Interviewer: What is the target, and where is the site?

Designer: It is a deaminase from Actinoplanes, possibly one domain of it. The site spans helices and loops, mixing hydrophobic and charged side chains. Every structure and outcome here is predicted, not measured.

Interviewer: The target sequence is: MTPDELVRATITAAEDGMAAGEMPIGAVVEYGGEIIATAYTQDRRRQQRLVHADLLAMTDADGQLGWRPRTHPVRLAVNLEPCLMCMGAAMALRVDEVYFGLESPADGAADLGSVWNV

The starting binder, a nanobody, is: QVQLQESGGGLVQAGGSLRLSCAASGNISNTFARGWYRQAPGKEREFVASILSGGSLVYADSVKGRFTISRDNAKNTVYLQMNSLKPEDTAVYYCAVIILEGRTRLDLREYWGQGTQVTVSS

Backbone model:
Amino acid sequence: MTPDELVRATITAAEDGMAAGEMPIGAVVEYGGEIIATAYTQDRRRQQRLVHADLLAMTDADGQLGWRPRTHPVRLAVNLEPCLMCMGAAMALRVDEVYFGLESPADGAADLGSVWNV
Amino acid sequence: QVQLQESGGGLVQAGGSLRLSCAASGNISNTFARGWYRQAPGKEREFVASILSGGSLVYADSVKGRFTISRDNAKNTVYLQMNSLKPEDTAVYYCAVIILEGRTRLDLREYWGQGTQVTVSS
Repeated sequence: MTPDELVRATITAAEDGMAAGEMPIGAVVEYGGEIIATAYTQDRRRQQRLVHADLLAMTDADGQLGWRPRTHPVRLAVNLEPCLMCMGAAMALRVDEVYFGLESPADGAADLGSVWNV
Repeated sequence: QVQLQESGGGLVQAGGSLRLSCAASGNISNTFARGWYRQAPGKEREFVASILSGGSLVYADSVKGRFTISRDNAKNTVYLQMNSLKPEDTAVYYCAVIILEGRTRLDLREYWGQGTQVTVSS
């Protein structure tokens, strides 16, 4: 999937989170051209400070990928720049690429963040 | 530093319409989200509608098709057009803004208005 498609999927997750009463922060993990994990932040519902969207999505992806050899890049996308905790989790999971950003206001420009290798 | 002022609440008969306004003062240039919440007597505050920084619009299921959120950036104002009002829409309506005062979620700040009463009679 393109970086724009991944970031748009995070916005859908963020909208779901907001409708559930959370801050509108969403994350997806893509592997092999497919989104394998989607999450929104849950710190209000769970009353826990660490249940960030990106951490939840990566934890789910980790369980699915397991210890098998990877045949594709692991890509994380988040609609807001990950904090140091979640970047550390991305390094531990050996995420290959991280995208972050927000769609621009109704004037139509998407604002994409940075890419880095773990 | 950011202040929010709601207006447009009042008493209306079921099936009627109201338009709420939320004017912001102070620096809101890094707005992450703006929106509306409501709290009925004896209930928890609930989400109503929001505009995300990318322009995406979010509605609670209970108001979809009846309420429309919009903004006027020149006036730093967000509106909630409420149509086909029902008695269960009776609540204090709060506007809120989430400002990104840095780079990550740890830098998000929420500001709230004082609320405006909406009463829908049958």

Numbering runs sequentially along each chain. We begin in the binder's CDR2 with G to A at position 54 and S to N at position 56. G54 grazes target E103, and S56 hydrogen-bonds to target E15. Is affinity likely to rise or fall?

Designer: Neither; it is predicted to hold. A54 brushes target I11 and N56 keeps the hydrogen bond, so little seems to change. The start remains the running best.

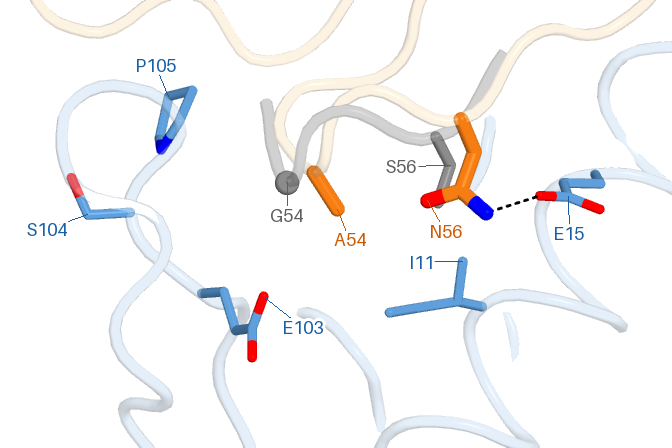
S to N at position 56 and G to A at position 54 near target I11, E15 and E103, with old side chains gray, new ones orange and target residues blue. Dashes in these pictures mark polar contacts in a single prediction; the discussion ignores those that don't recur across predictions.

Interviewer: Rate G to S at position 54 with L to V at position 108, whose CDR3 leucine rests against target M23 and L80.

Designer: The pair hurts predicted binding badly and is dropped. S54 meets target I11, while V108 reaches only target M23. The shorter valine may leave a gap, but neither change is isolated.

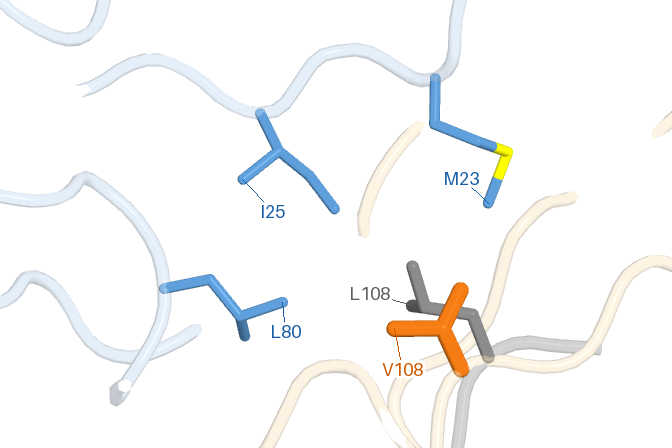
L to V at position 108, with target M23, I25 and L80.

Interviewer: Would S to G at position 53 with V to S at position 58 give a better binder? S53 skims target L102 through S104, and V58 touches target E15, M18 and A19.

Designer: Yes, a better one is predicted, and it becomes the running best. G53 grazes target E103, and S58 keeps only target E15. Binder A33 and Y37 now reach target M18, although CDR3 lets go of target C83. Smaller side chains may let the nanobody settle differently.

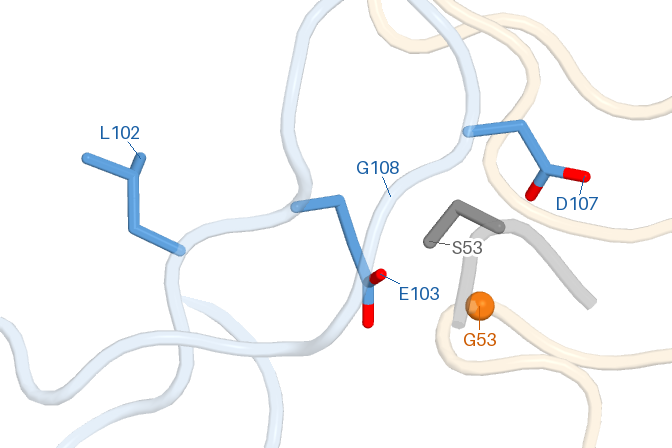
S to G at position 53, with target L102, E103 and D107.

Interviewer: Classify S to V at position 58, beside target E15, with R to T at position 103, whose CDR3 arginine forms a salt bridge with target E81.

Designer: Detrimental to modelled affinity, so neither stays. V58 regains target M18 and A19, binder A33 and Y37 lose that methionine, and T103 hardly reaches target E81. Either the reversion or the missing charge pair could be responsible.

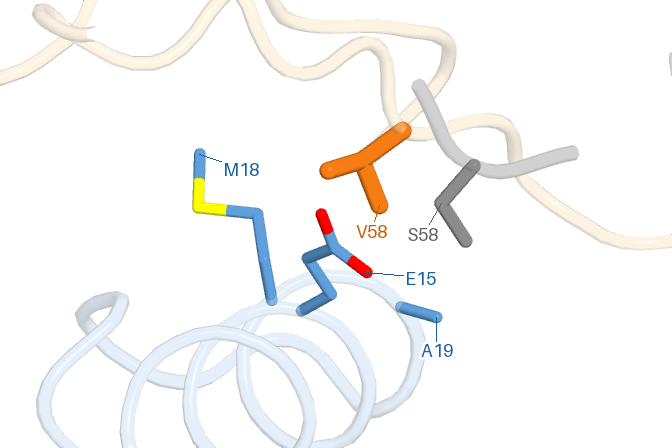
S to V at position 58, with target E15, M18 and A19.

Interviewer: Give me a verdict on I to W at position 98, where CDR3 meets target M23 and P24.

Designer: Improvement, as predicted by the model, and W98 joins the running best. It lies against target M18 and P24, while binder Y37 gains a hydrogen bond to that methionine's backbone. The broad ring probably covers this hydrophobic patch more fully.

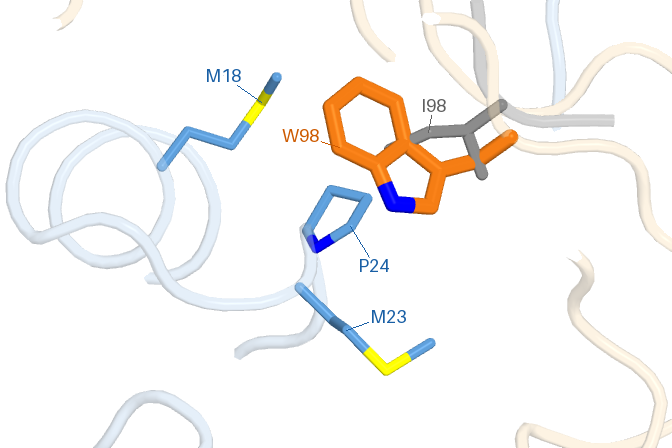
I to W at position 98, with target M18, M23 and P24.

Interviewer: Does S to Y at position 58, which touches target E15, gain or lose affinity?

Designer: Expect neither. Tyrosine touches the same glutamate, its ring apparently finding nothing extra. Serine stays.

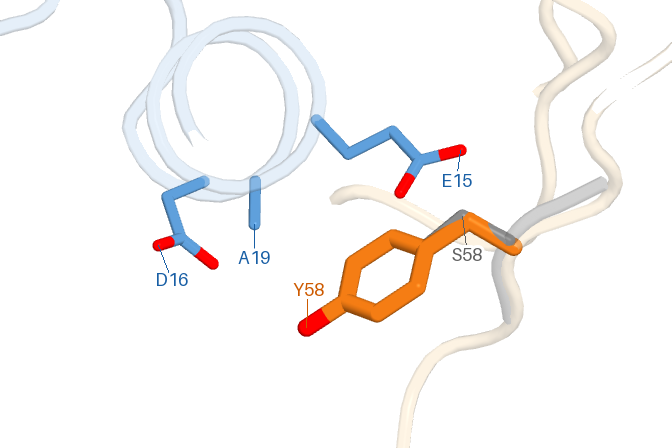
S to Y at position 58, with target E15, D16 and A19.

Interviewer: Does G to P at position 54 help or hurt? The glycine now grazes target A109.

Designer: It is predicted to be neutral, and glycine stays. Proline finds no lasting partner, and binder L52 loses target E15, M18 and P24. Binder L108 picks up target P24, perhaps compensating.

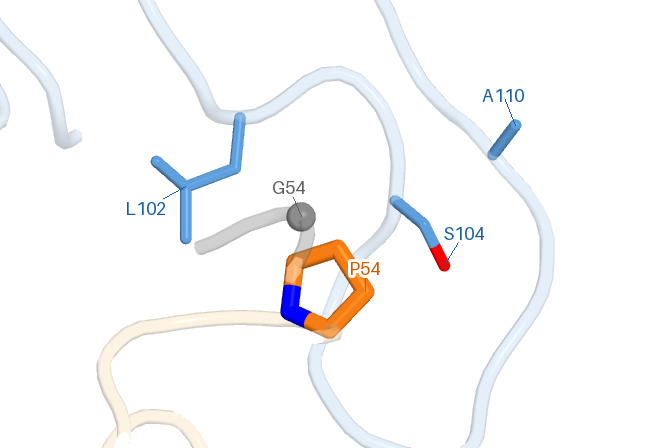
G to P at position 54, with target L102, S104 and A110.

Interviewer: G53 lightly touches target I11 and A109. Would ordering G to A at position 53 get me a better binder?

Designer: No, an equivalent one by prediction, so glycine remains. Alanine reaches target L102, possibly offsetting packing lost by binder L52.

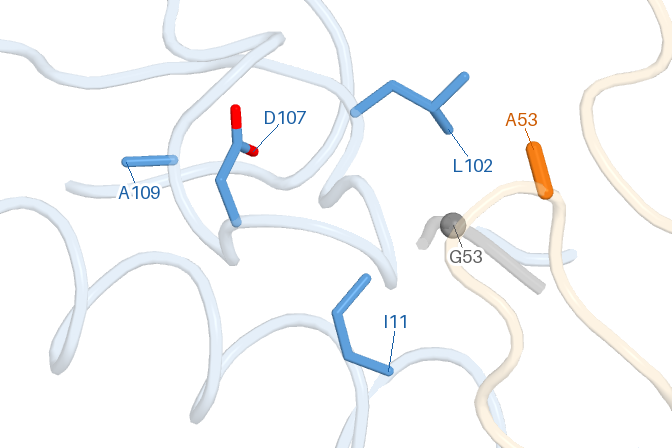
G to A at position 53, with target I11, L102 and A109.

Interviewer: How would you classify E to H at position 110? This CDR3 glutamate forms a salt bridge with target R44.

Designer: Detrimental to predicted affinity, and discarded. Histidine makes no stable contact. Being mostly uncharged, it probably cannot replace a carboxylate opposite arginine.

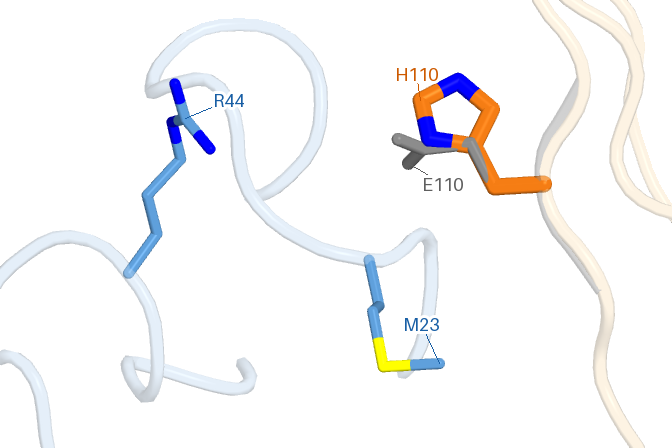
E to H at position 110, with target M23 and R44.

Interviewer: This trial pairs L to Y at position 52 with R to M at position 105. L52 touches target I11, A14, E15, M18 and P24. R105 lies against target I25 and H52, with a hydrogen bond to target T41 and a salt bridge to target D43. The consequence?

Designer: None is predicted, and the running best stands. The pose shifts, with Y52 touching target I11 and hydrogen-bonding to target N79. M105 keeps the packing without the polar bonds, so gains and losses may cancel.

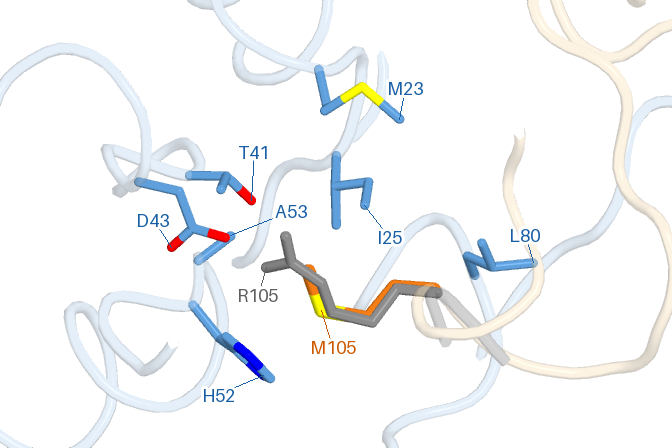
R to M at position 105, with target I25, T41, D43 and H52.

Interviewer: Assess L to I at position 52, on that same patch, with L to Y at position 106, which touches target C83.

Designer: A predicted gain in affinity, so both enter the running best. I52 keeps its partners except target P24, Y106 still meets target C83, and binder F32 gains target L102. A closer fit is plausible, but the contacts do not show which change matters.

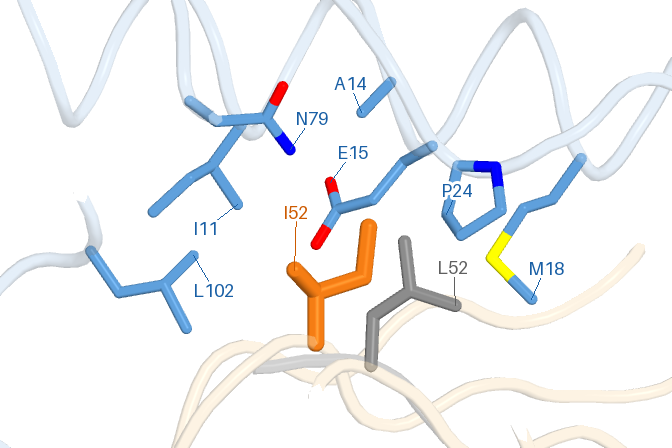
L to I at position 52, with target I11, A14, E15 and M18.

Interviewer: Rate W to I at position 98 with R to Q at position 105. W98 covers target M18 and P24, and R105 holds target I25, T41, D43 and H52.

Designer: They hurt modelled binding greatly and are dropped. I98 trades target M18 for M23. Q105 keeps the packing and hydrogen-bonds to target H52, but loses target T41 and D43. Removing the previously helpful tryptophan probably contributes; glutamine's share is unclear.

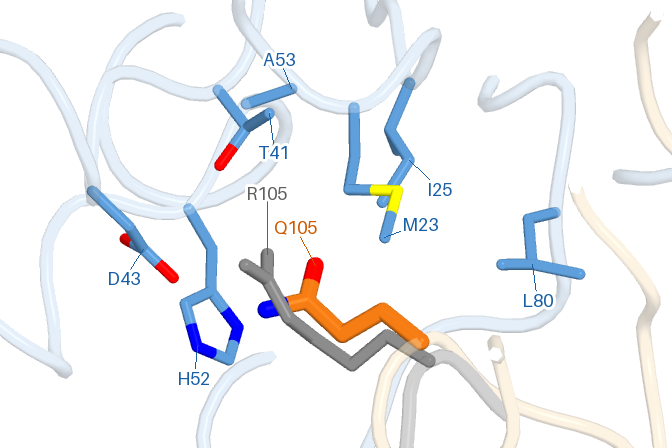
R to Q at position 105, with target I25, T41, D43 and H52.

Interviewer: Would T to L at position 31 with S to Y at position 58 make a better binder? T31, in CDR1, skims target D111 and L112, and S58 touches target E15.

Designer: No, the prediction is an equivalent binder, and neither is kept. L31 has no steady partner and Y58 meets only target E15, so the added bulk seems unused.

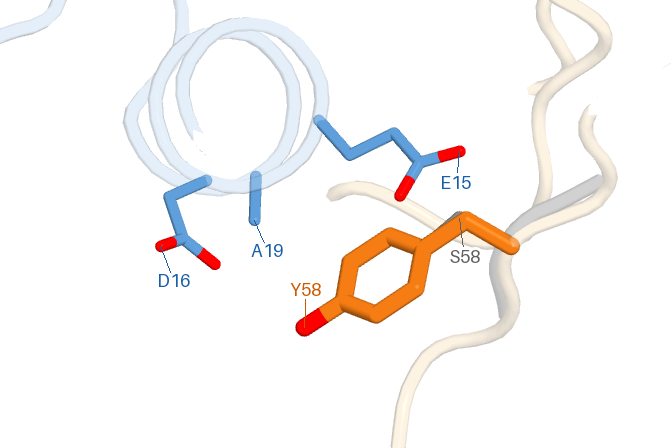
S to Y at position 58, with target E15, D16 and A19.

Interviewer: Classify T to Y at position 31, that same peripheral threonine, with R to K at position 34, whose arginine pairs with target D111.

Designer: Neutral in the model, leaving the running best unchanged. Y31 finds no lasting contact, and K34 only brushes target M18. That salt bridge appears dispensable here.

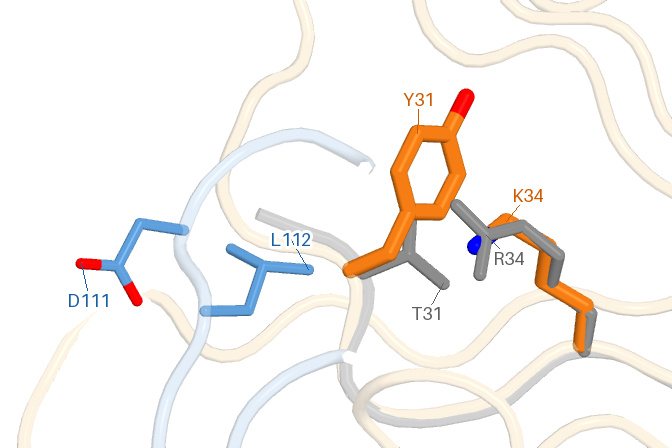
R to K at position 34 and T to Y at position 31, with target D111 and L112.

Interviewer: Take S to V at position 58, beside target E15, with R to Y at position 105, whose arginine bonds to target T41 and D43. Gain or loss?

Designer: A large predicted loss of affinity, so both go. V58 touches target E15. Y105 meets target I25 and H52 but offers target D43 only a hydrogen bond, and binder R71 loses its salt bridge to target D107. A rigid ring may fit poorly, though valine could share the blame.

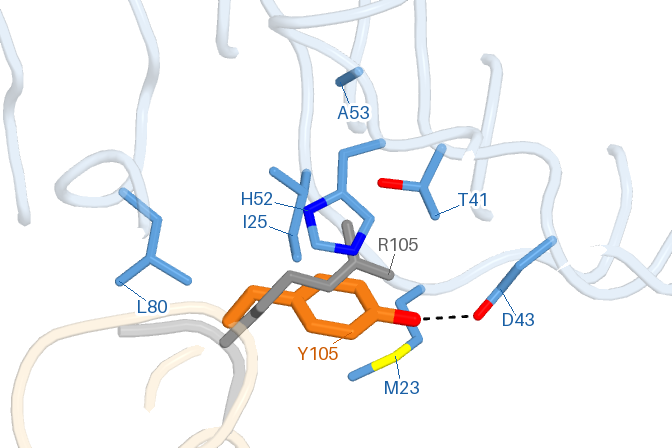
R to Y at position 105, with target I25, T41, D43 and H52.

Interviewer: Rate R to V at position 34 with R to F at position 105. These arginines pair with target D111 and D43, respectively.

Designer: The changes hurt computed binding and are not kept. V34 grazes target M18, and F105 lies against target I25, T41 and H52. Both salt bridges vanish, as does binder R71's to target D107. Ring packing probably cannot cover the combined loss.

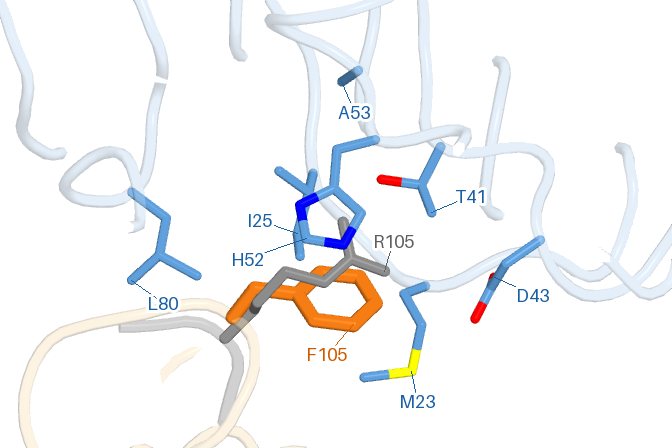
R to F at position 105, with target I25, T41, D43 and H52.

Interviewer: What is the effect of S to N at position 56 alone? The serine hydrogen-bonds to target E15.

Designer: None, by prediction, so serine stays. Asparagine exchanges that bond for contact with target I11, apparently an even trade.

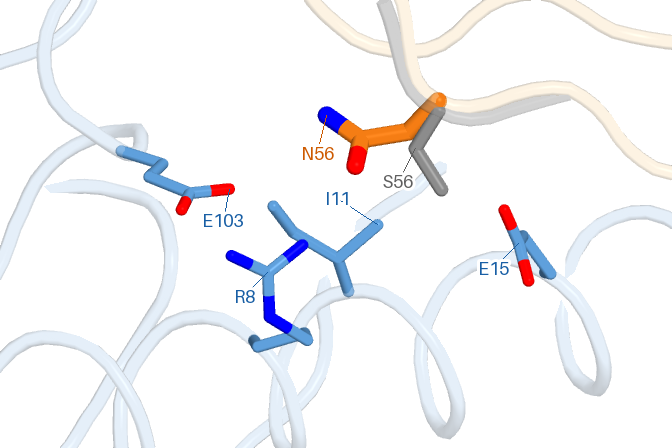
S to N at position 56, with target R8, I11 and E15.

Interviewer: Which design is best overall?

Designer: The one carrying I52, G53, S58, W98 and Y106. It is predicted to bind far better than the start, with a confidently modelled interface.

Its sequence is: QVQLQESGGGLVQAGGSLRLSCAASGNISNTFARGWYRQAPGKEREFVASIIGGGSLSYADSVKGRFTISRDNAKNTVYLQMNSLKPEDTAVYYCAVWILEGRTRYDLREYWGQGTQVTVSS

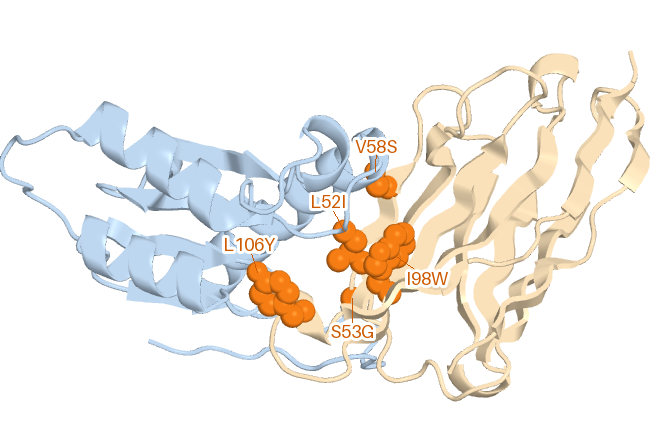
The whole final complex, with the target pale blue, the binder pale orange and side chains that differ from the start as orange spheres.

Interviewer: What does this target want from a binder?

Designer: The predictions favor hydrophobic cover around target M18 and P24, with a large aromatic at binder position 98, supported by F32, F47 and I52. They favor small residues at binder positions 53 and 58, and I52 with Y106, though each gain comes as a pair.

Around that core, they favor complementary charges, most clearly binder E110 opposite target R44. Binder R103 and R105 appear to suit target E81 and D43, although methionine at position 105 is tolerated alongside Y52.

In the binder, they argue against histidine at 110 and, from paired changes only, against valine at 58 or 108, threonine at 103, and glutamine or aromatic rings at 105. Extra bulk at 31, 54 or 56 brings no predicted benefit.